# Redesigning a nanobody against an ANR family regulator

The target is an ANR family transcriptional regulator from Enterobacteriaceae.

Target sequence: MHQDIKEYRAGNRCAAYSLGASRAEQRGDYAEAEKLWRKAAQSPCSTLRRIWAEHRAEFCANAHLKGWKPPHERETL

Starting nanobody, numbered sequentially along the chain: QVQLQESGGGLVQPGGSLRLSCAASGFTFSDYGMSWVRQAPGEGREWVSDILSNSGRTFYADSVKGRFTIARDNVKNTLYLLMDSLKSDDTAVYYCARINLFGITPTDESYHWGQGTQVTVSS

This is the structural model for those sequences.
Amino acid sequence: MHQDIKEYRAGNRCAAYSLGASRAEQRGDYAEAEKLWRKAAQSPCSTLRRIWAEHRAEFCANAHLKGWKPPHERETL
Amino acid sequence: QVQLQESGGGLVQPGGSLRLSCAASGFTFSDYGMSWVRQAPGEGREWVSDILSNSGRTFYADSVKGRFTIARDNVKNTLYLLMDSLKSDDTAVYYCARINLFGITPTDESYHWGQGTQVTVSS
Repeated sequence: MHQDIKEYRAGNRCAAYSLGASRAEQRGDYAEAEKLWRKAAQSPCSTLRRIWAEHRAEFCANAHLKGWKPPHERETL
Repeated sequence: QVQLQESGGGLVQPGGSLRLSCAASGFTFSDYGMSWVRQAPGEGREWVSDILSNSGRTFYADSVKGRFTIARDNVKNTLYLLMDSLKSDDTAVYYCARINLFGITPTDESYHWGQGTQVTVSS
């Protein structure tokens, strides 16, 4: 079983920054989320993770500038 | 209300070209990253191409790289997918999608989806 060895060696910083960024998004701290997504995008990581991180960084920049609320606050019945 | 309306699909021969359009309304188009995703019969959704909101950088799945071009017109609030050198494997419903507020990794909830437009490539 070899599924994790390269991921552990190559992606630790990218994965850690992405996790922190996602947590910041969930609490609505979009300025912090953007910073962490940009760090993820600048870290060694797979192409797909880098593309997603770049998407999220720009999204979070706009969310912060415009004062957007996290999805849990926007989801009303 | 967020609305995404795809158009431009149809029947085309292998090697042919199509331009898909996605008219967007109900939100500030230029603030959002946009995506094309396709679904072939009996298959899961397959990512095709992305374009970033601010920088405008573009990304493509390997299966379409060099043949498809994503573009956006923030004045007309329209997303495009220019499809060249079409193959039978490109037959699918193509969905326009807006990036949403949530996700460490993309899920269906990470996007707002259009209704789709059918592309059929057959001889």

Every structure and binding effect described here is computed, not measured.

1. According to the structural model, L101P with G103Y greatly increases binding over the starting nanobody. In the binder's CDR3, proline keeps leucine's contact with target F59 but loses target P71 and a backbone hydrogen bond to target R56. Tyrosine trades glycine's backbone bond to target W52 for packing against target S22, W37, W52 and R56, and binder Y111 now meets that tryptophan too. A stiffer loop and added aromatic surface may both help, though neither swap can be credited alone. This design becomes the template, the best so far, on which further swaps are made.

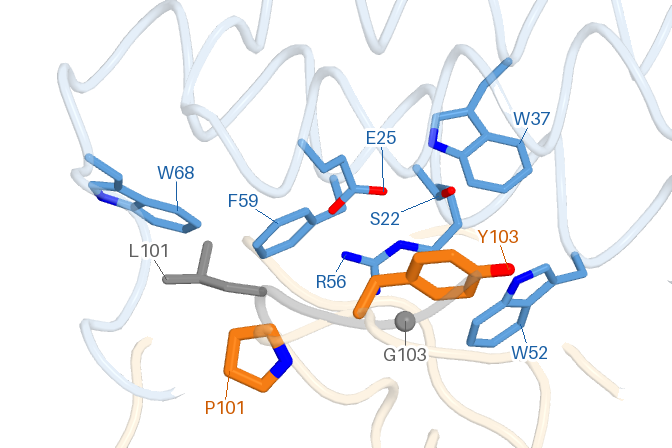
L101P and G103Y near target S22, W37, W52, R56 and F59, with old side chains gray, new ones orange and target residues blue. Each close-up shows one of several predicted models, with close polar atoms joined by dashes; only those that persist from model to model count as bonds in the text.

2. I99V versus the template: equivalent predicted binding. Valine is one carbon smaller, yet it rests against target W52 and H55 just as isoleucine does at this CDR3 position. The template keeps I99.

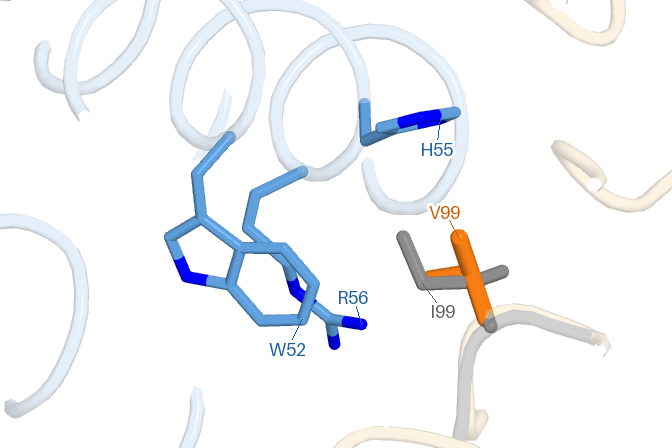
I99V beside target W52, H55 and R56.

3. When introduced into this binder, I104M is predicted to impair binding. The CDR3 isoleucine only grazes target Q26 here, whereas methionine lies against target S22 and E25 and makes a backbone hydrogen bond to target W52. However, binder Y103 loses target S22 and W37, and binder N100 loses its bond to target R56. The longer side chain seems to gain at its neighbors' expense, and I104 stays.

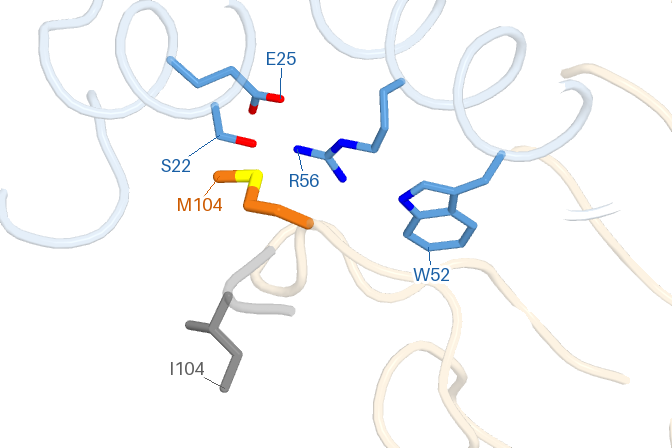
I104M near target S22, E25 and W52, with the earlier binder overlaid on the new pose.

4. Carrying N54G, the binder is expected to attach more firmly. This CDR2 swap gives up packing on target E58 and a hydrogen bond to target N62, while keeping its backbone bond to the glutamate. The pose shifts, and binder F102 gains packing and a backbone bond with target E25. Glycine's flexibility may let the whole nanobody settle more favorably. G54 joins the template.

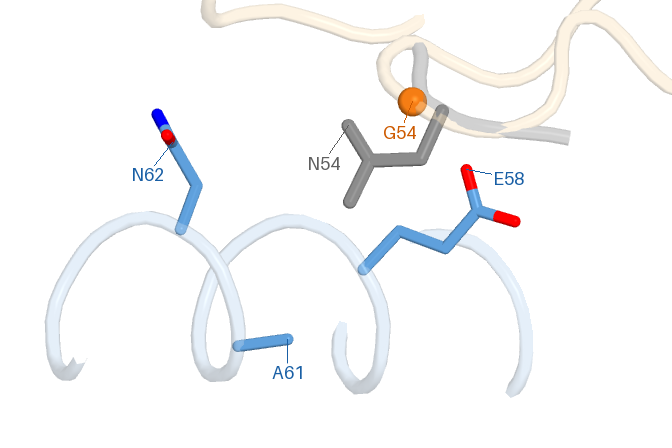
N54G beside target E58, A61 and N62.

5. Relative to the template, I104V leaves the modelled association about the same. Valine still touches target S18 and S22, although the backbone bond to target W52 disappears. A smaller branched side chain appears adequate but offers no advantage, so I104 remains.

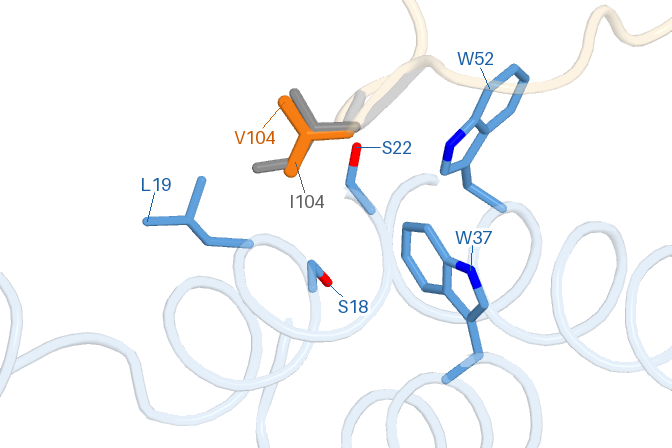
I104V among target S18, L19, S22 and W52.

6. According to the model, G33A with Y103Q sharply decreases binding. In the template, G33 of CDR1 just brushes target H55, and binder Y103 makes a backbone bond to target W52. The variant cannot be placed reliably on the target, so contacts cannot tell which swap is responsible. Neither is kept.

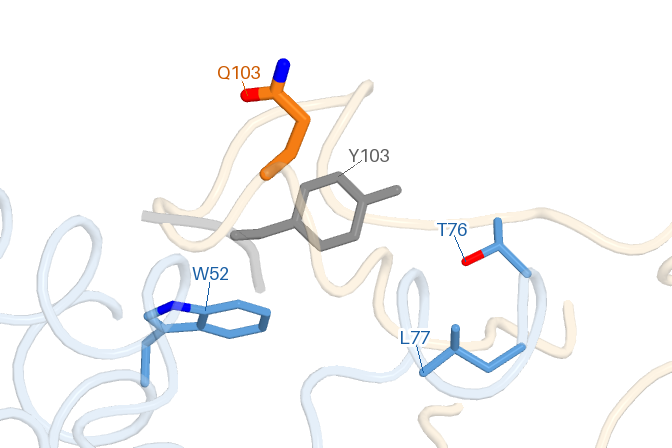
Y103Q with target W52, T76 and L77.

7. T105V with P106M versus the template: much weaker predicted binding. In CDR3, position 105 loses its faint contact with target R49 and W52, while methionine meets target W52 as proline did. Nearby, binder F102 and Y103 lose backbone bonds to target E25 and W52, respectively. Removing a rigid proline, a threonine hydroxyl or both may distort the loop. The template is unchanged.

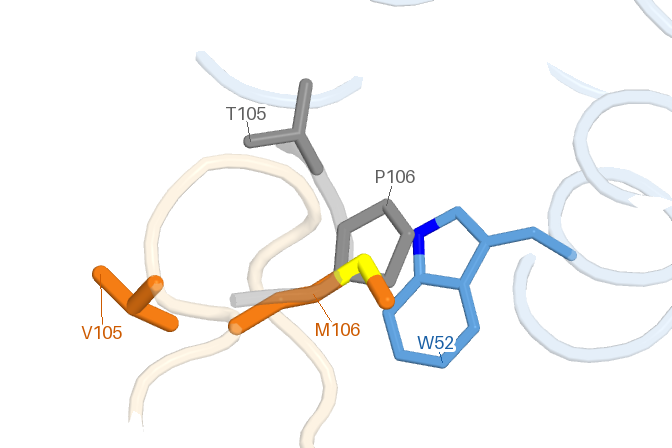
T105V and P106M near target W52, with the earlier binder overlaid on the new pose.

8. Introduced together, D50Y and P106M severely impair computed binding. In the template, D50 of CDR2 touches target I51 and hydrogen-bonds to target H55, while binder P106 lies against target W52. The variant has no trustworthy pose. Tyrosine may be too bulky for the aspartate's place, but P106M is shared with the previous trial and could also be to blame. Both are dropped.

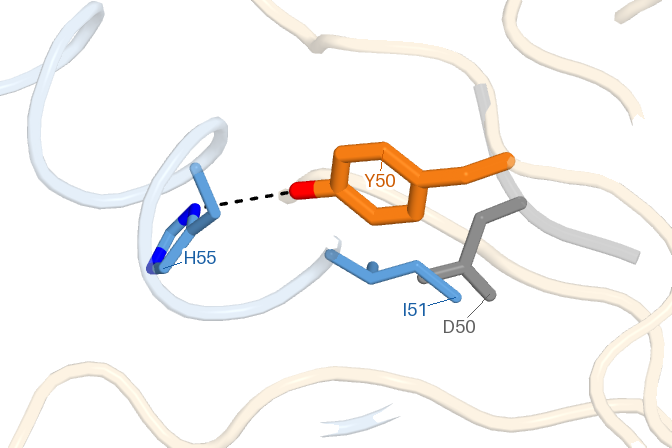
D50Y beside target I51 and H55.

9. Carrying I99V, the binder is now expected to attach more firmly. Either side chain packs against target W52 and H55, so the contacts do not explain the gain. The swap was neutral in trial 2, before N54G shifted the pose, which suggests that its value depends on the surrounding design. V99 enters the template.

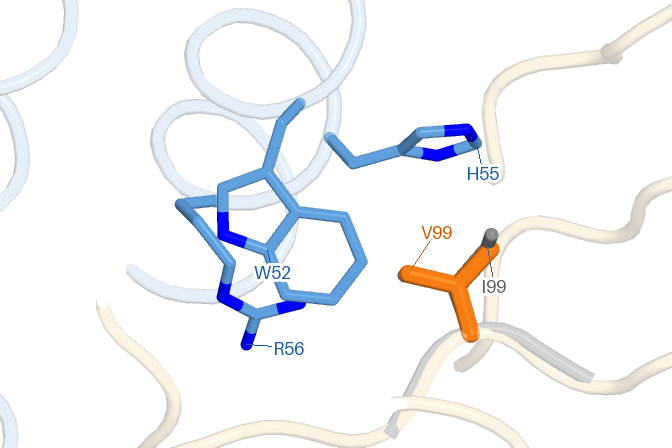
I99V with target W52, H55 and R56.

10. Relative to the template, Y103L greatly weakens the predicted association. The backbone bond to target W52 is lost, and leucine only skims target R56. Binder P101 gains a bond to that arginine, but binder F102 loses its bonds to target E25 and Q26. Tyrosine probably supports the loop's shape in a way that leucine cannot, and it is retained.

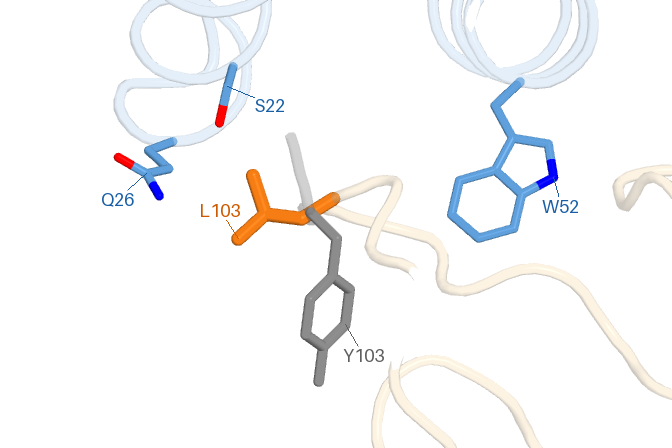
Y103L near target S22, Q26 and W52.

11. According to the model, G33A alone sharply decreases binding. Glycine makes only marginal contact with target H55, yet adding a methyl group leaves no dependable pose. There may be no room for a side chain, or the backbone may need glycine's freedom. This swap could be enough to explain trial 6, leaving the effect of Y103Q unknown. G33 stays.

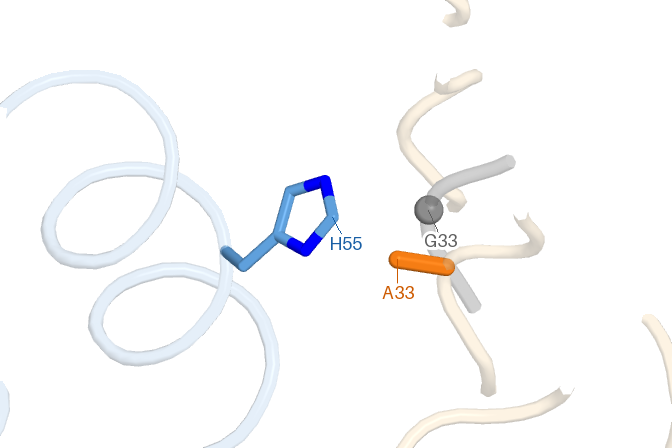
G33A beside target H55.

12. L52K versus the template: far weaker computed binding. The CDR2 leucine lies across target E54, H55 and E58. Lysine might seem a natural partner for two glutamates, but the model finds no convincing arrangement. Leucine probably covers the nonpolar parts of these side chains, where burying a charge would be costly. The swap is discarded.

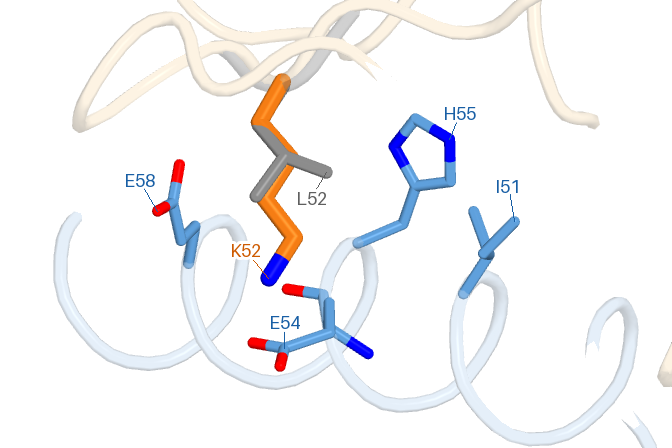
L52K near target I51, E54, H55 and E58, with the variant overlaid on the earlier pose.

13. When introduced into this binder, L52N and S53H are predicted to impair binding severely. Asparagine replaces the leucine that covers target E54, H55 and E58, and histidine replaces a serine that scarcely reaches target E58 and F59. With the resulting pose uncertain, lost nonpolar packing and added bulk are both plausible causes. Neither swap is adopted.

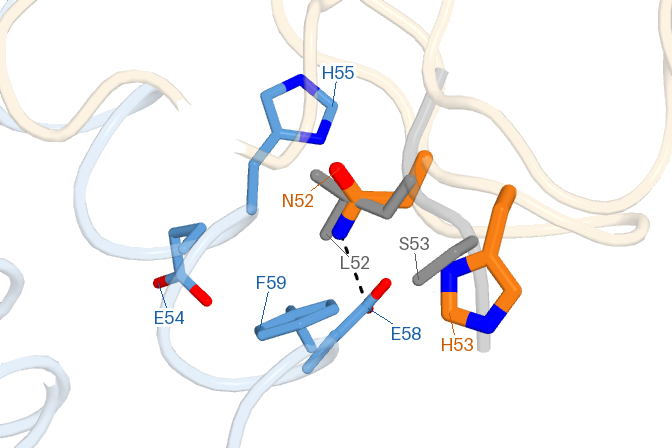
L52N and S53H near target E54, H55, E58 and F59.

14. Carrying L52Q, the binder is expected to attach far less firmly. Leucine's fit against target E54, H55 and E58 again gives way to an unreliable pose. Glutamine is uncharged, so charge cannot be the whole problem at this position. The results together suggest a need for leucine's nonpolar, branched shape, and the template keeps it.

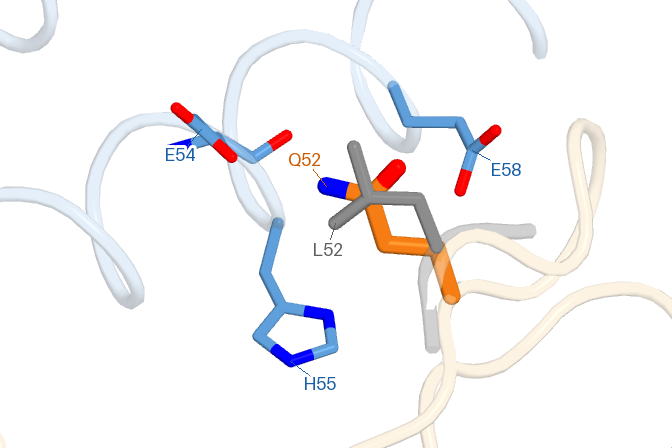
L52Q beside target E54, H55 and E58.

15. Relative to the template, Y111N greatly weakens the modelled association. This CDR3 tyrosine leans on target W52, as do binder V99, P106 and S110. The variant cannot be positioned with confidence, perhaps because a small polar amide is a poor substitute for a broad ring against tryptophan. Y111 remains.

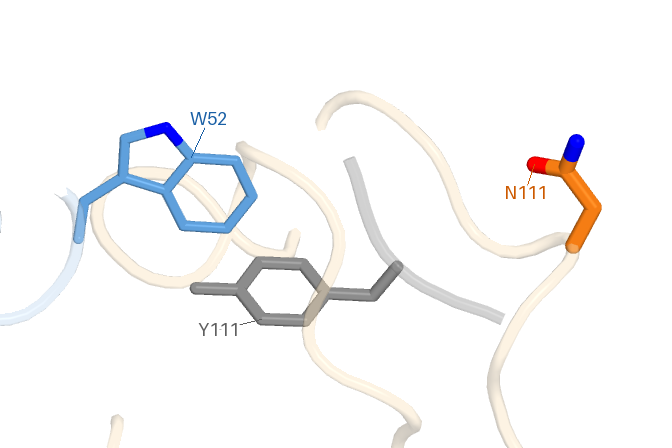
Y111N near target W52, with the variant overlaid on the earlier pose.

16. According to the model, S55Y strongly decreases binding. The CDR2 serine hydrogen-bonds to target E58 through both backbone and side chain. Tyrosine finds no stable contact, and neighboring binder G54 also loses its bond to that glutamate. Tyrosine has a hydroxyl too, but probably holds it too far from the backbone to serve. S55 is kept.

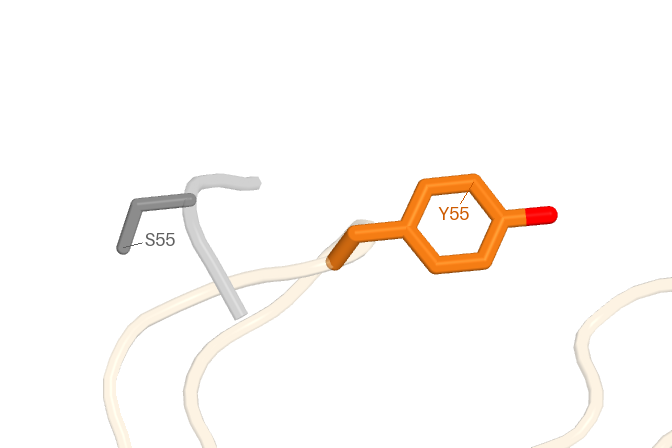
S55Y, with the earlier binder overlaid on the new pose.

17. P101Q versus the template: much weaker predicted binding. Glutamine preserves contact with target F59 and adds a backbone bond to target R56. Yet binder F102 loses its bonds to target E25 and Q26 and its packing against target F59. As in trial 10, the new bond accompanies a poorer fit next door, suggesting that proline helps position F102. P101 stays.

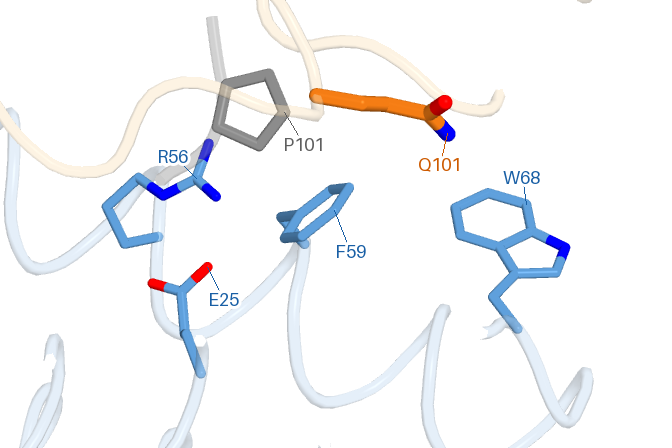
P101Q among target E25, R56, F59 and W68.

18. Introduced together, G33A and V99I severely impair computed binding. The swaps enlarge two binder residues close to target H55, and no credible pose emerges. V99I undoes the gain of trial 9, and restoring isoleucine evidently does not rescue G33A, which was very damaging alone. The template stands.

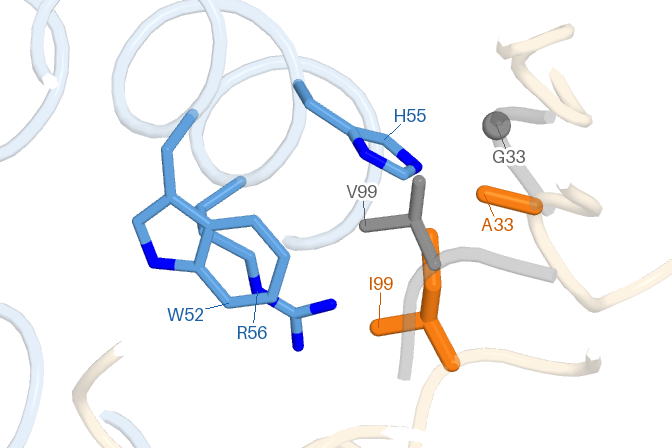
G33A and V99I near target W52, H55 and R56.

The best design overall comes from trial 9. It carries N54G, I99V, L101P and G103Y, has a confidently modelled interface, and is predicted to bind far better than the starting nanobody.

Final sequence: QVQLQESGGGLVQPGGSLRLSCAASGFTFSDYGMSWVRQAPGEGREWVSDILSGSGRTFYADSVKGRFTIARDNVKNTLYLLMDSLKSDDTAVYYCARVNPFYITPTDESYHWGQGTQVTVSS

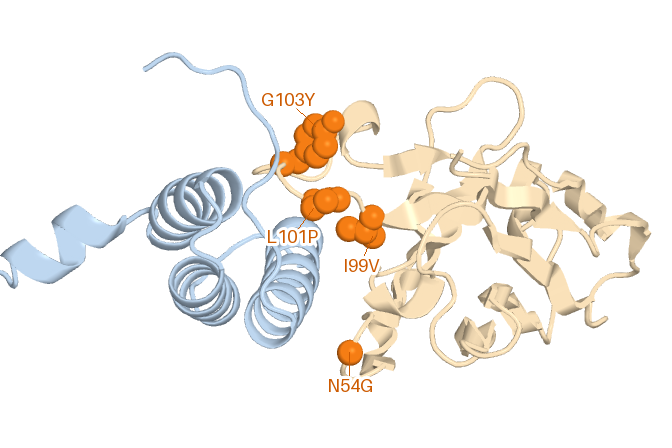
The whole final complex, with the target pale blue, the binder pale orange and side chains that differ from the start as orange spheres.

The predictions favor a binder that surrounds target W52 with compact nonpolar and aromatic side chains, here V99, P106 and Y111. They also favor proline at binder position 101 and tyrosine at 103, which appear to hold binder F102 against target E25 and Q26. At 104, isoleucine or valine suits target S18 and S22.

Along the target helix bearing E54, H55 and E58, the preferred binder residues are leucine at 52, glycine at 33 and 54, and a small hydrogen-bonding serine at 55. The final model also retains a hydrogen bond from binder D50 to target H55, and salt bridges from binder D31 and R57 to target K66 and E54, although none of these was tested alone.

The predictions argue against polar replacements for binder L52, a small amide at 111, bulk at 55, methionine at 104 and even alanine at 33. They also disfavor CDR3 swaps that win a local contact while loosening the neighboring residues' hold on the target.